Researcher: The target is the DUF4274 domain-containing protein from Portibacter.
Target sequence: MINDIIDAISDNEEEYEKRMLEFSEAQPFLLSFLLSEGFQVLDEQEKSLLFYLAMIIYFSITQEHEEPDTIELIDIQRTDEENWTLVDAKKFKTLKEIADYFFEDYEQEDLLAFVEDALGEDEEYEVSKIGRNVIFVSMKSFIDVLHVSIPTIEG
Starting binder sequence: SELIKELEELAEEMISLIVELMGFGPLVHQGKTGEINKKELKEAVDRLDASNARYNKVFAEWAAQ

Folding the sequences together gives this model.
């Protein structure tokens, strides 16, 4: 459960380091994705949020299921490109529009809701409108590739 | 090889910096950005960006052999 991961990490810096090392060894290409040029539009606080959300997602999934095989860079890139193509084709401008579309019949609804909640409303948070959309779509892509790669998950 | 060793050292540094960045994530999530040491955050991001750029350069050198 997502809250169990948040609790485990928030109180233990050594656990952070251990889990991040495990992630980097298991999923070097997901890590490369998070470090890619597409995220250079994000400021420092937005990058902190990005890595935090990605790790909570990864650890939540691997807590409940067997660890997935290494996801290849081409699979992440393809999934992310497909998601952005949908957003661009529908000409969505706001996070609300994007989220409403992606939540329809979404199998990992709880994880995607966690991401949306973390991004908040415009004016009360330090996350920009562009940063909100970039983080949301990218984390949906991150969830997508993890979801289809877990050996024991069927839906 | 010397290039592989440098890649490994850079990867270790980048992981440590990402862990540091993640520590600020809960504060951003909670709307407590006023509690963030913005100098420490900027320094961590700058070092991460520099290490990542160096890693890519060293990797390209290794791949070109």
């Amino acid at each position: 459960m997502i809250n169990d991961i948040i609790d485990a990490i928030s109180d233990n810096e050594e656990e952070y380091e251990k889990r991040m090392l495990e992630f980097s060894e298991a999923q070097p290409f997901l890590l490369s994705f998070l470090l890619s040029e597409g995220f250079q539009v994000l400021d420092e606080q937005e990058k902190s949020l990005l890595f935090y959300l990605a790790m909570i997602i990864y650890f939540s999934i691997t807590q409940e299921h067997e660890e997935p095989d290494t996801i290849e860079l081409i699979d992440i890139q393809r999934t992310d490109e497909e998601n952005w193509t949908l957003v661009d084709a529908k000409k969505f401008k706001t996070l609300k529009e994007i989220a409403d579309y992606f939540f329809e019949d979404y199998e990992q609804e709880d994880l995607l809701a966690f991401v949306e909640d973390a991004l908040g409303e415009d004016e009360e948070y330090e996350v920009s409108k562009i940063g909100r959309n970039v983080i949301f779509v990218s984390m949906k892509s991150f969830i997508d590739v993890l979801h289809v790669s877990i050996p024991t998950i069927e839906g | 090889s010397e290039l592989i060793k440098e890649l490994e050292e850079l990867a270790e540094e980048m992981i440590s910096l990402i862990v540091e960045l993640m520590g600020f994530g809960p504060l951003v999530h909670q709307g407590k950005t006023g509690e963030i040491n913005k100098k420490e955050l900027k320094e961590a991001v700058d070092r991460l960006d520099a290490s990542n750029a160096r890693y890519n350069k060293v990797f390209a050198e290794w791949a070109a052999q």
Every structure and every effect discussed here is computed, resting on how a structure prediction model judges the interface, and none is measured. Does predicted binding rise after I15F, G25A and L41F, made together in the starting binder?

Modeller: No, it falls, and by a large margin in the prediction. In the parent sequence, I15 on the first helix packs against the target's M20 and S24, G25 near that helix's end lies lightly against S48, L49 and Y52, and L41 on the second helix packs on E44 and Q45. The mutant has no reliable docked structure, so its new contacts can't be read. All three side chains grow, so crowding is a fair guess, but no single mutation can be blamed. The starting binder remains the parent.

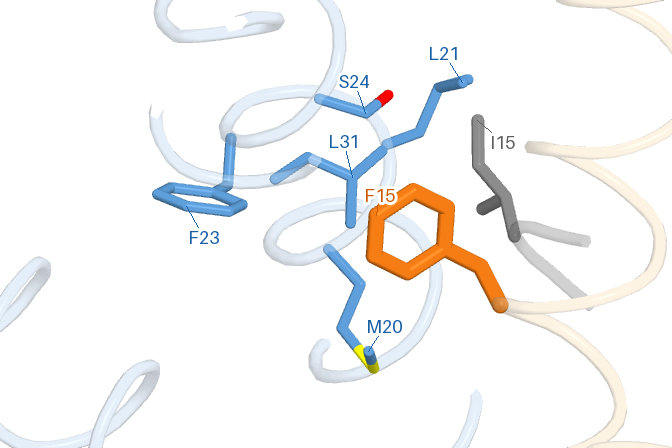
Close-up of I15F, with the old side chain in gray, the new one in orange and the target's M20, L21, F23, S24 and L31 in blue. The close-ups each come from a single predicted structure, whose polar contacts are dashed; some don't hold up in repeat predictions, and the text doesn't count them.

Researcher: Would G31Y, in the loop between the helices, disrupt predicted binding to the target?

Modeller: Yes, it is predicted to be badly disrupted. G31 only brushes the target's Y125, so little contact is there to lose. The model can't place the mutant with confidence, which leaves the tyrosine's own contacts unknown. A bulky ring replacing a residue with no side chain may not fit this loop. The parent is unchanged.

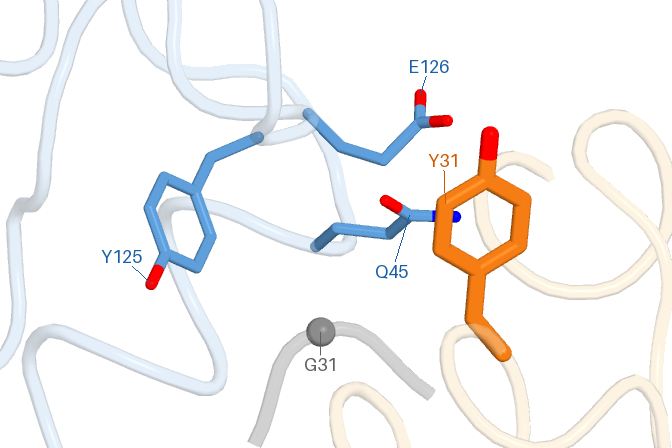
Close-up of G31Y, laid onto the earlier design's pose, with the target's Y125, Q45 and E126.

Researcher: True or false: G25W would cost the binder some of its predicted binding.

Modeller: True, and the predicted loss is large. W25 does find partners, packing on the target's L49, Y52 and Y125, and T33 gains a hydrogen bond to E124. But V28 loses its packing on Q45 and L49, and H29 loses A118. The likely reason is size: the indole takes up room that its neighbours need. This mutation is alone, so the loss belongs to it, and the parent stays as it was.

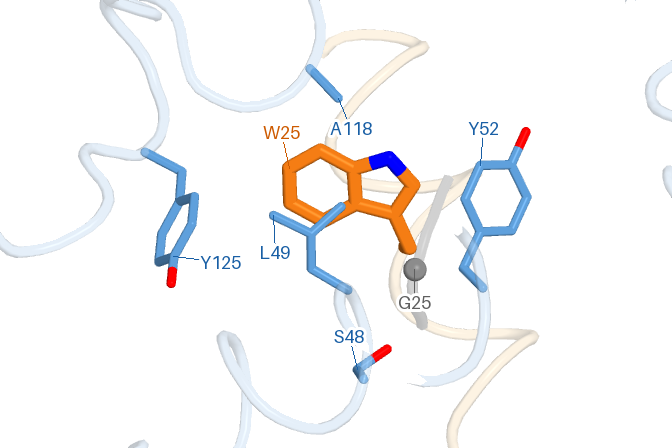
Close-up of G25W beside the target's S48, L49, Y52, A118 and Y125.

Researcher: Characterise the effect of F59R, far along the second helix.

Modeller: Favourable: predicted binding improves plainly. Neither F59 nor R59 has a steady contact with the target, so the contacts don't explain the gain. F59R is carried forward, and the parent sequence now includes it.

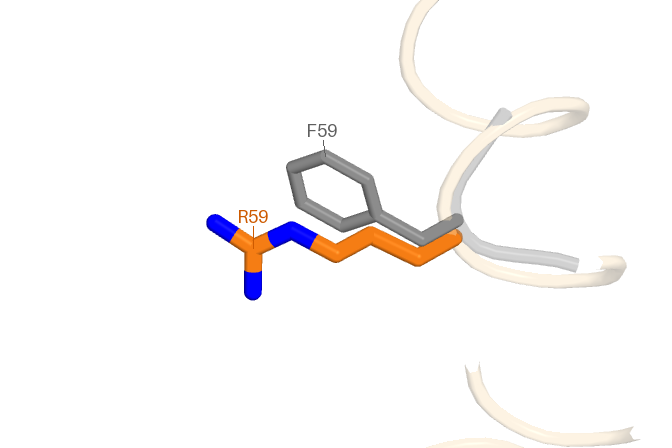
Close-up of F59R, where no target residue is near enough to be drawn.

Researcher: How does the mutant with L21M, V28T and I36L stack up against that new parent?

Modeller: Far behind it, by prediction. M21 keeps everything L21 had: packing on the target's K47, S48 and F51, and a backbone hydrogen bond to S48. T28, however, gives up Q45 and L49 and only grazes D11, while L36 lets go of Q45. The whole pose shifts, and H29 loses Y52, F114 and A118. Threonine is more polar than valine and may suit greasy L49 less well, though the three mutations can't be separated. The parent is kept.

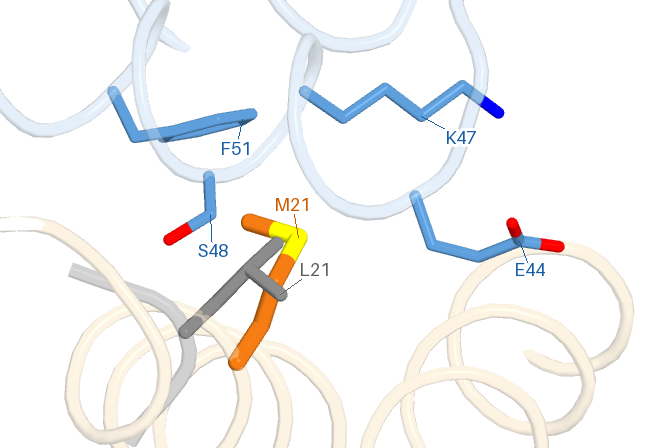
Close-up of L21M with the target's E44, K47, S48 and F51.

Researcher: Would L41N, on the second helix, hurt how this binder sticks to the target?

Modeller: Yes, it's predicted to hurt a great deal. L41 packs against the target's E44 and Q45, and with asparagine there the model finds no dependable docking. Asparagine is shorter and polar, so it probably can't replace leucine's greasy bulk. As the only change, it carries the blame, and the parent stands.

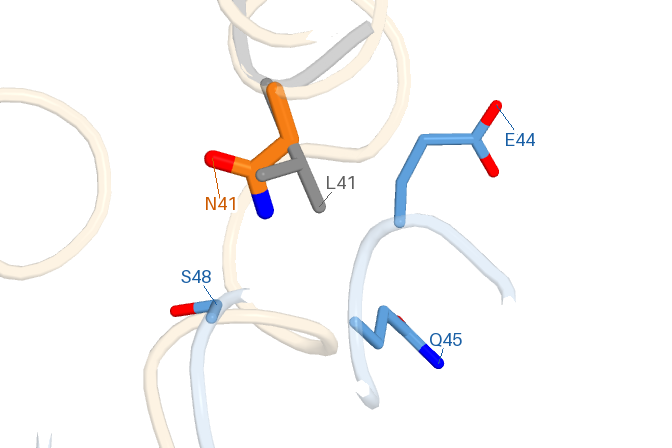
Close-up of L41N, laid onto the earlier design's pose, with the target's E44, Q45 and S48.

Researcher: Does predicted binding rise after F24L, H29F and L41R?

Modeller: No, it falls sharply in the model. F24 merely skims the target's S48, H29 packs on Y52, F114 and A118, and L41 holds E44 and Q45. The mutant's docking is too uncertain to show what replaces them. Arginine's positive charge might look suited to acidic E44, but if so, it isn't enough to rescue this combination. The mutations arrive together, so their shares are unknown, and the parent is retained.

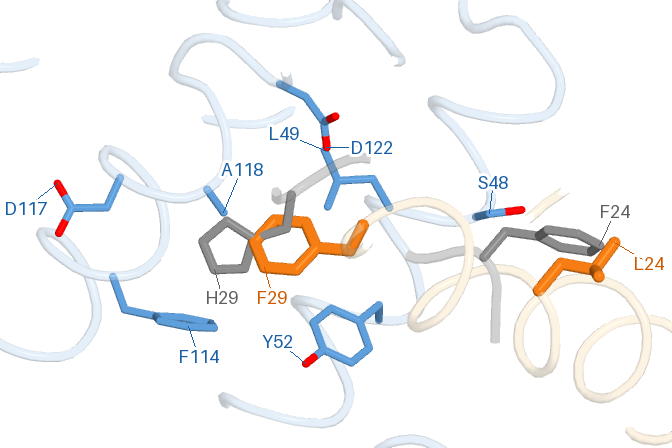
Close-up of H29F and F24L among the target's S48, L49, Y52, F114, D117, A118 and D122.

Researcher: Would V19I together with L41N disrupt predicted binding?

Modeller: Yes, severely, according to the prediction. V19 sits mid-helix against the target's E17 and M20, and L41 against E44 and Q45. No trustworthy pose emerges for the pair. L41N alone is already predicted to do great harm, which could account for the result, so V19I can't be judged here. The parent doesn't change.

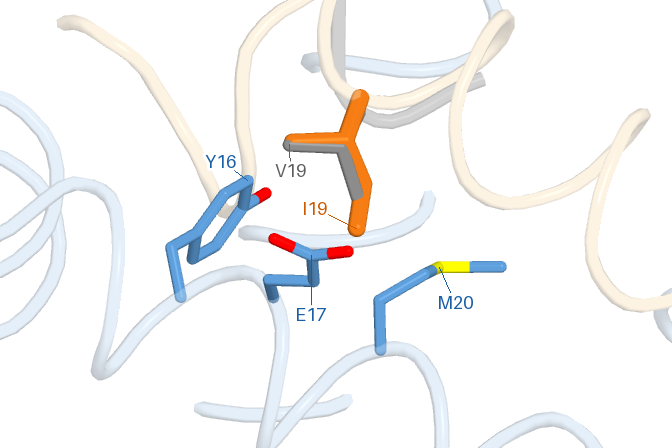
Close-up of V19I, laid onto the earlier design's pose, with the target's Y16, E17 and M20.

Researcher: True or false: I15Y, F24M and L48A would cost the binder some predicted binding.

Modeller: True, with a large predicted loss. I15 packs on the target's M20 and S24, F24 touches S48 lightly, and L48 on the second helix packs between L35 and F51. The mutant's contacts can't be resolved. Alanine is much smaller than leucine and would probably fill less of the space by L35 and F51, but that is only one of three changes. The parent holds.

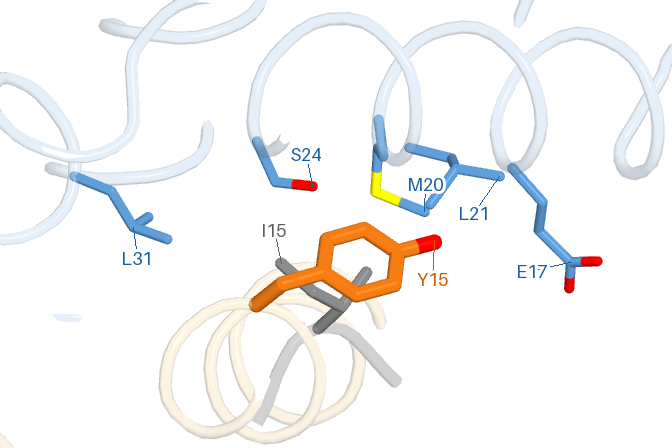
Close-up of I15Y with the target's E17, M20, L21, S24 and L31.

Researcher: Characterise the effect of H29F plus L41Y.

Modeller: Unfavourable: predicted binding suffers heavily. H29 starts out packed on the target's Y52, F114 and A118, and L41 on E44 and Q45. Again the model gives no settled structure to compare. Tyrosine is bulkier than leucine and carries a polar hydroxyl, so it may fit poorly beside E44 and Q45, but H29F could share the blame. The parent remains.

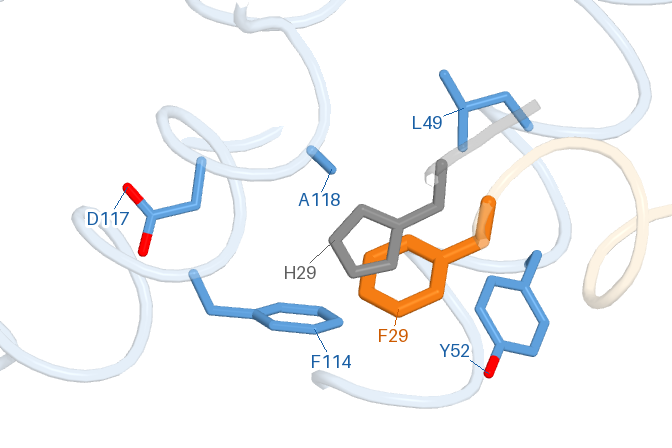
Close-up of H29F with the target's L49, Y52, F114, D117 and A118.

Researcher: How does L41V compare with the parent on predicted binding?

Modeller: Well behind it. V41 still packs on the target's E44 but loses Q45. K42 picks up E44 and N52 picks up L35, while L21 loses K47 and G25 loses its backbone hydrogen bond to S48. Valine is greasy but smaller than leucine, so reach seems to matter here as well as polarity. The loss is this mutation's own, and the parent stays.

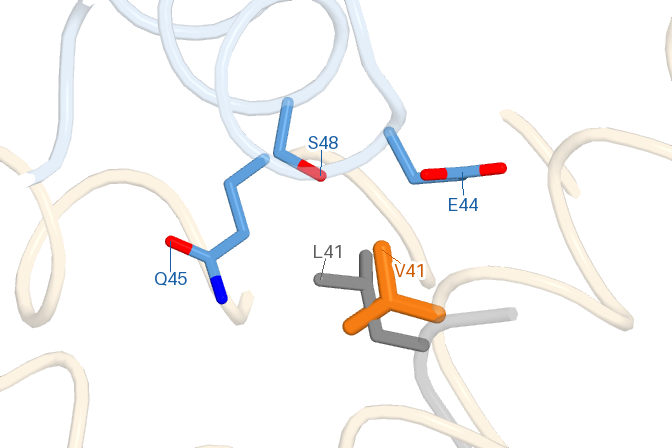
Close-up of L41V with the target's E44, Q45 and S48.

Researcher: Would P26R and V28I, at the end of the first helix, hurt how the binder sticks?

Modeller: No, they should help, and the predicted gain is plain. P26 packs only on the target's Y52. R26 keeps Y52, adds S10 and D11, forms a salt bridge with D11 and hydrogen-bonds to Y16. I28 holds the same Q45 and L49 as V28. Backbone hydrogen bonds from L21 and G25 to S48 disappear. Positive arginine meeting negative D11 is a sensible reason, though the two mutations aren't tested apart. Both join the parent sequence.

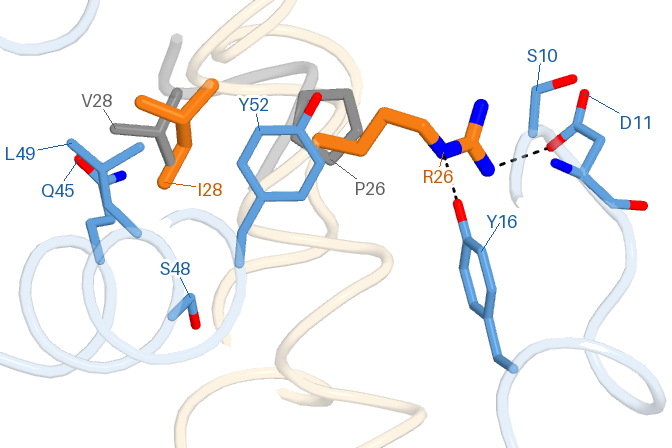
Close-up of V28I and P26R with the target's S10, D11, Y16, Q45, S48, L49 and Y52.

Researcher: Does predicted binding rise after M22V and L48E?

Modeller: No, it falls far in the prediction. V22 swaps the target's M55 for M20 and Y52 while keeping F51. E48 keeps L35 but loses F51, and R26 loses its salt bridge with D11. A negative charge is probably a poor match for greasy F51, but M22V may contribute too. The parent is unaltered.

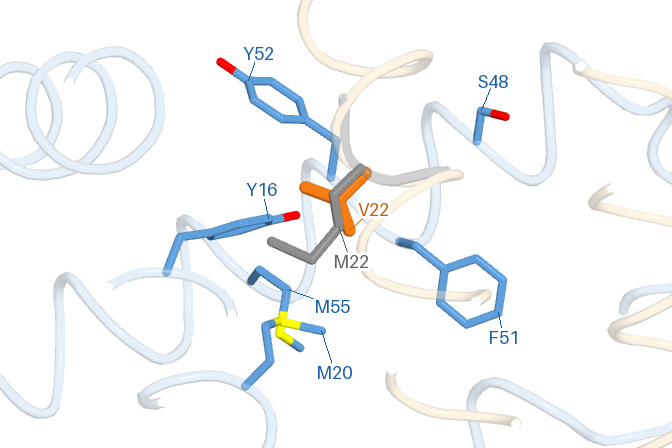
Close-up of M22V with the target's Y16, M20, S48, F51, Y52 and M55.

Researcher: Would T33Q, in the loop, disrupt predicted binding?

Modeller: No, predicted binding looks undisturbed. T33 makes only faint contact with the target's Q45, and Q33 does much the same, adding a light touch on E126. With so little contact on either side, a small effect is unsurprising. It isn't carried forward.

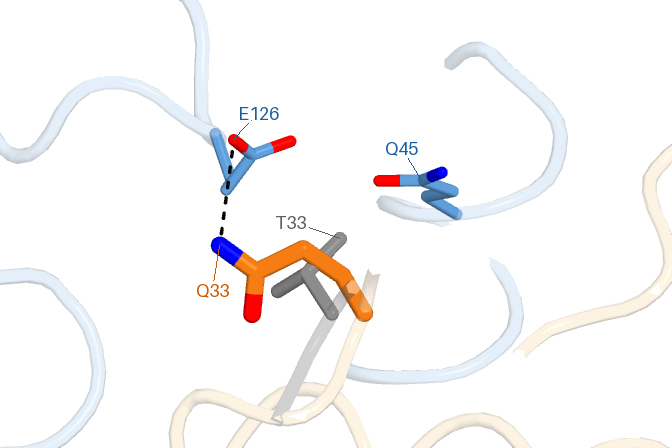
Close-up of T33Q with the target's Q45 and E126.

Researcher: True or false: I15K, M22I and G23K, all on the first helix, would cost the binder some predicted binding.

Modeller: False; it gains, plainly, in the prediction. K15 keeps the target's M20 and S24 but drops L21. I22 holds F51 and M55 and adds Y16 and Y52. G23 barely meets Y16, whereas K23 packs on Y16 and E13 and forms a salt bridge with E13. R26 stops packing on D11. The new pairing of opposite charges is a likely help, but the three mutations share the credit. All enter the parent sequence.

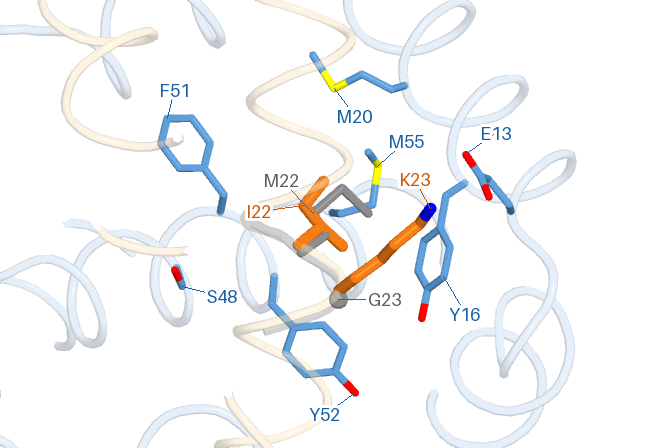
Close-up of M22I and G23K with the target's E13, Y16, M20, S48, F51, Y52 and M55.

Researcher: Characterise the effect of H29V with E35K.

Modeller: Neutral: predicted binding is essentially unaltered. H29 hydrogen-bonds to the target's Y52 and packs on Y52, F114 and A118; V29 keeps only the packing on Y52. Position 35 has no steady contact before or after. The lost contacts would suggest harm, so they don't explain the level result. The parent is kept.

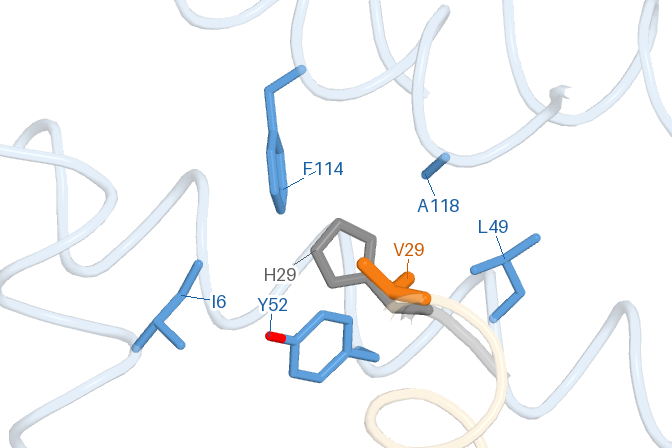
Close-up of H29V with the target's I6, L49, Y52, F114 and A118.

Researcher: And how does V19F with G25A stack up against the parent?

Modeller: Far behind it, by prediction. F19 packs on the same Y16, E17 and M20 of the target as V19, and A25 packs on S48 and Y52. I18 even gains L31 and L35, and L21 gains a backbone hydrogen bond to S48. These contacts don't explain the loss, and the two mutations aren't separated. The parent stands.

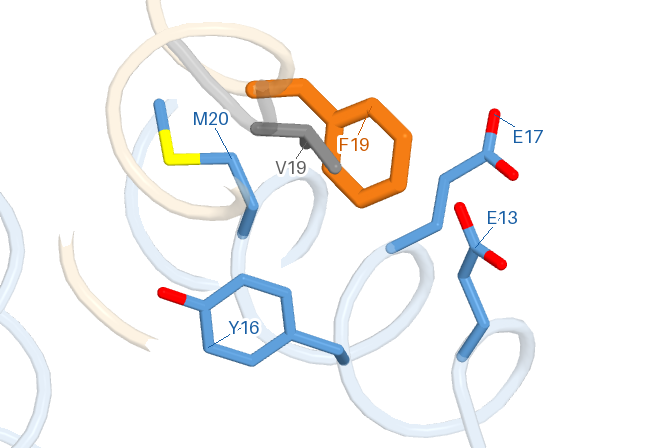
Close-up of V19F with the target's E13, Y16, E17 and M20.

Researcher: Which design is best overall?

Modeller: The parent carrying F59R, P26R, V28I, I15K, M22I and G23K. Its predicted binding is far better than the starting binder's, and its modelled interface is confident.
Final binder sequence: SELIKELEELAEEMKSLIVELIKFGRLIHQGKTGEINKKELKEAVDRLDASNARYNKVRAEWAAQ

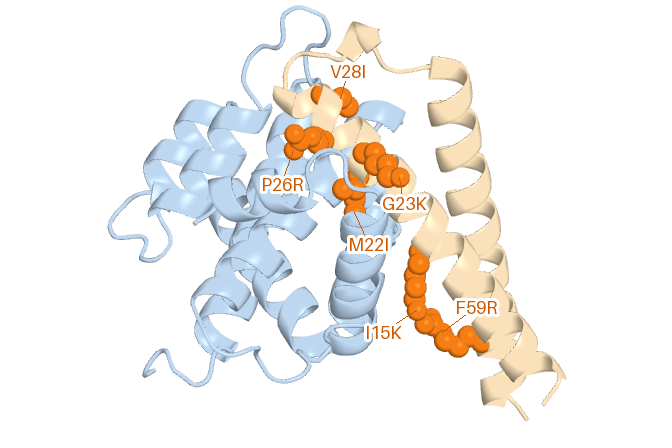
The whole final complex, with the target in pale blue, the binder in pale orange and the side chains that differ from the start as orange spheres.

Researcher: What does this target want from a binder?

Modeller: The predictions favor a greasy stripe along the first helix: I18, V19, L21 and I22 against the target's Y16, M20, F51 and M55, with I28 on L49. Around it they favor positive charge near the target's acids. K23 pairs with E13, while R26, which first meets D11, ends up hydrogen-bonded to the backbone of I6 in the final model. K15 also sits in a winning combination.

On the second helix, L41 is the clearest position to leave alone: asparagine and valine each fail there by themselves, and phenylalanine, arginine and tyrosine fail in company. L48 is best kept greasy, though its alanine and glutamate versions come with other changes. D49 pairs with K47, and N52's side chain holds the backbone of L35; neither is varied.

The predictions disfavor tryptophan at G25 and tyrosine at G31, and alanine at G25 appears only in losing combinations. T33 tolerates glutamine, and H29 seems to tolerate valine. D46 lies close to the target's E44, a pairing of like charges that remains untested.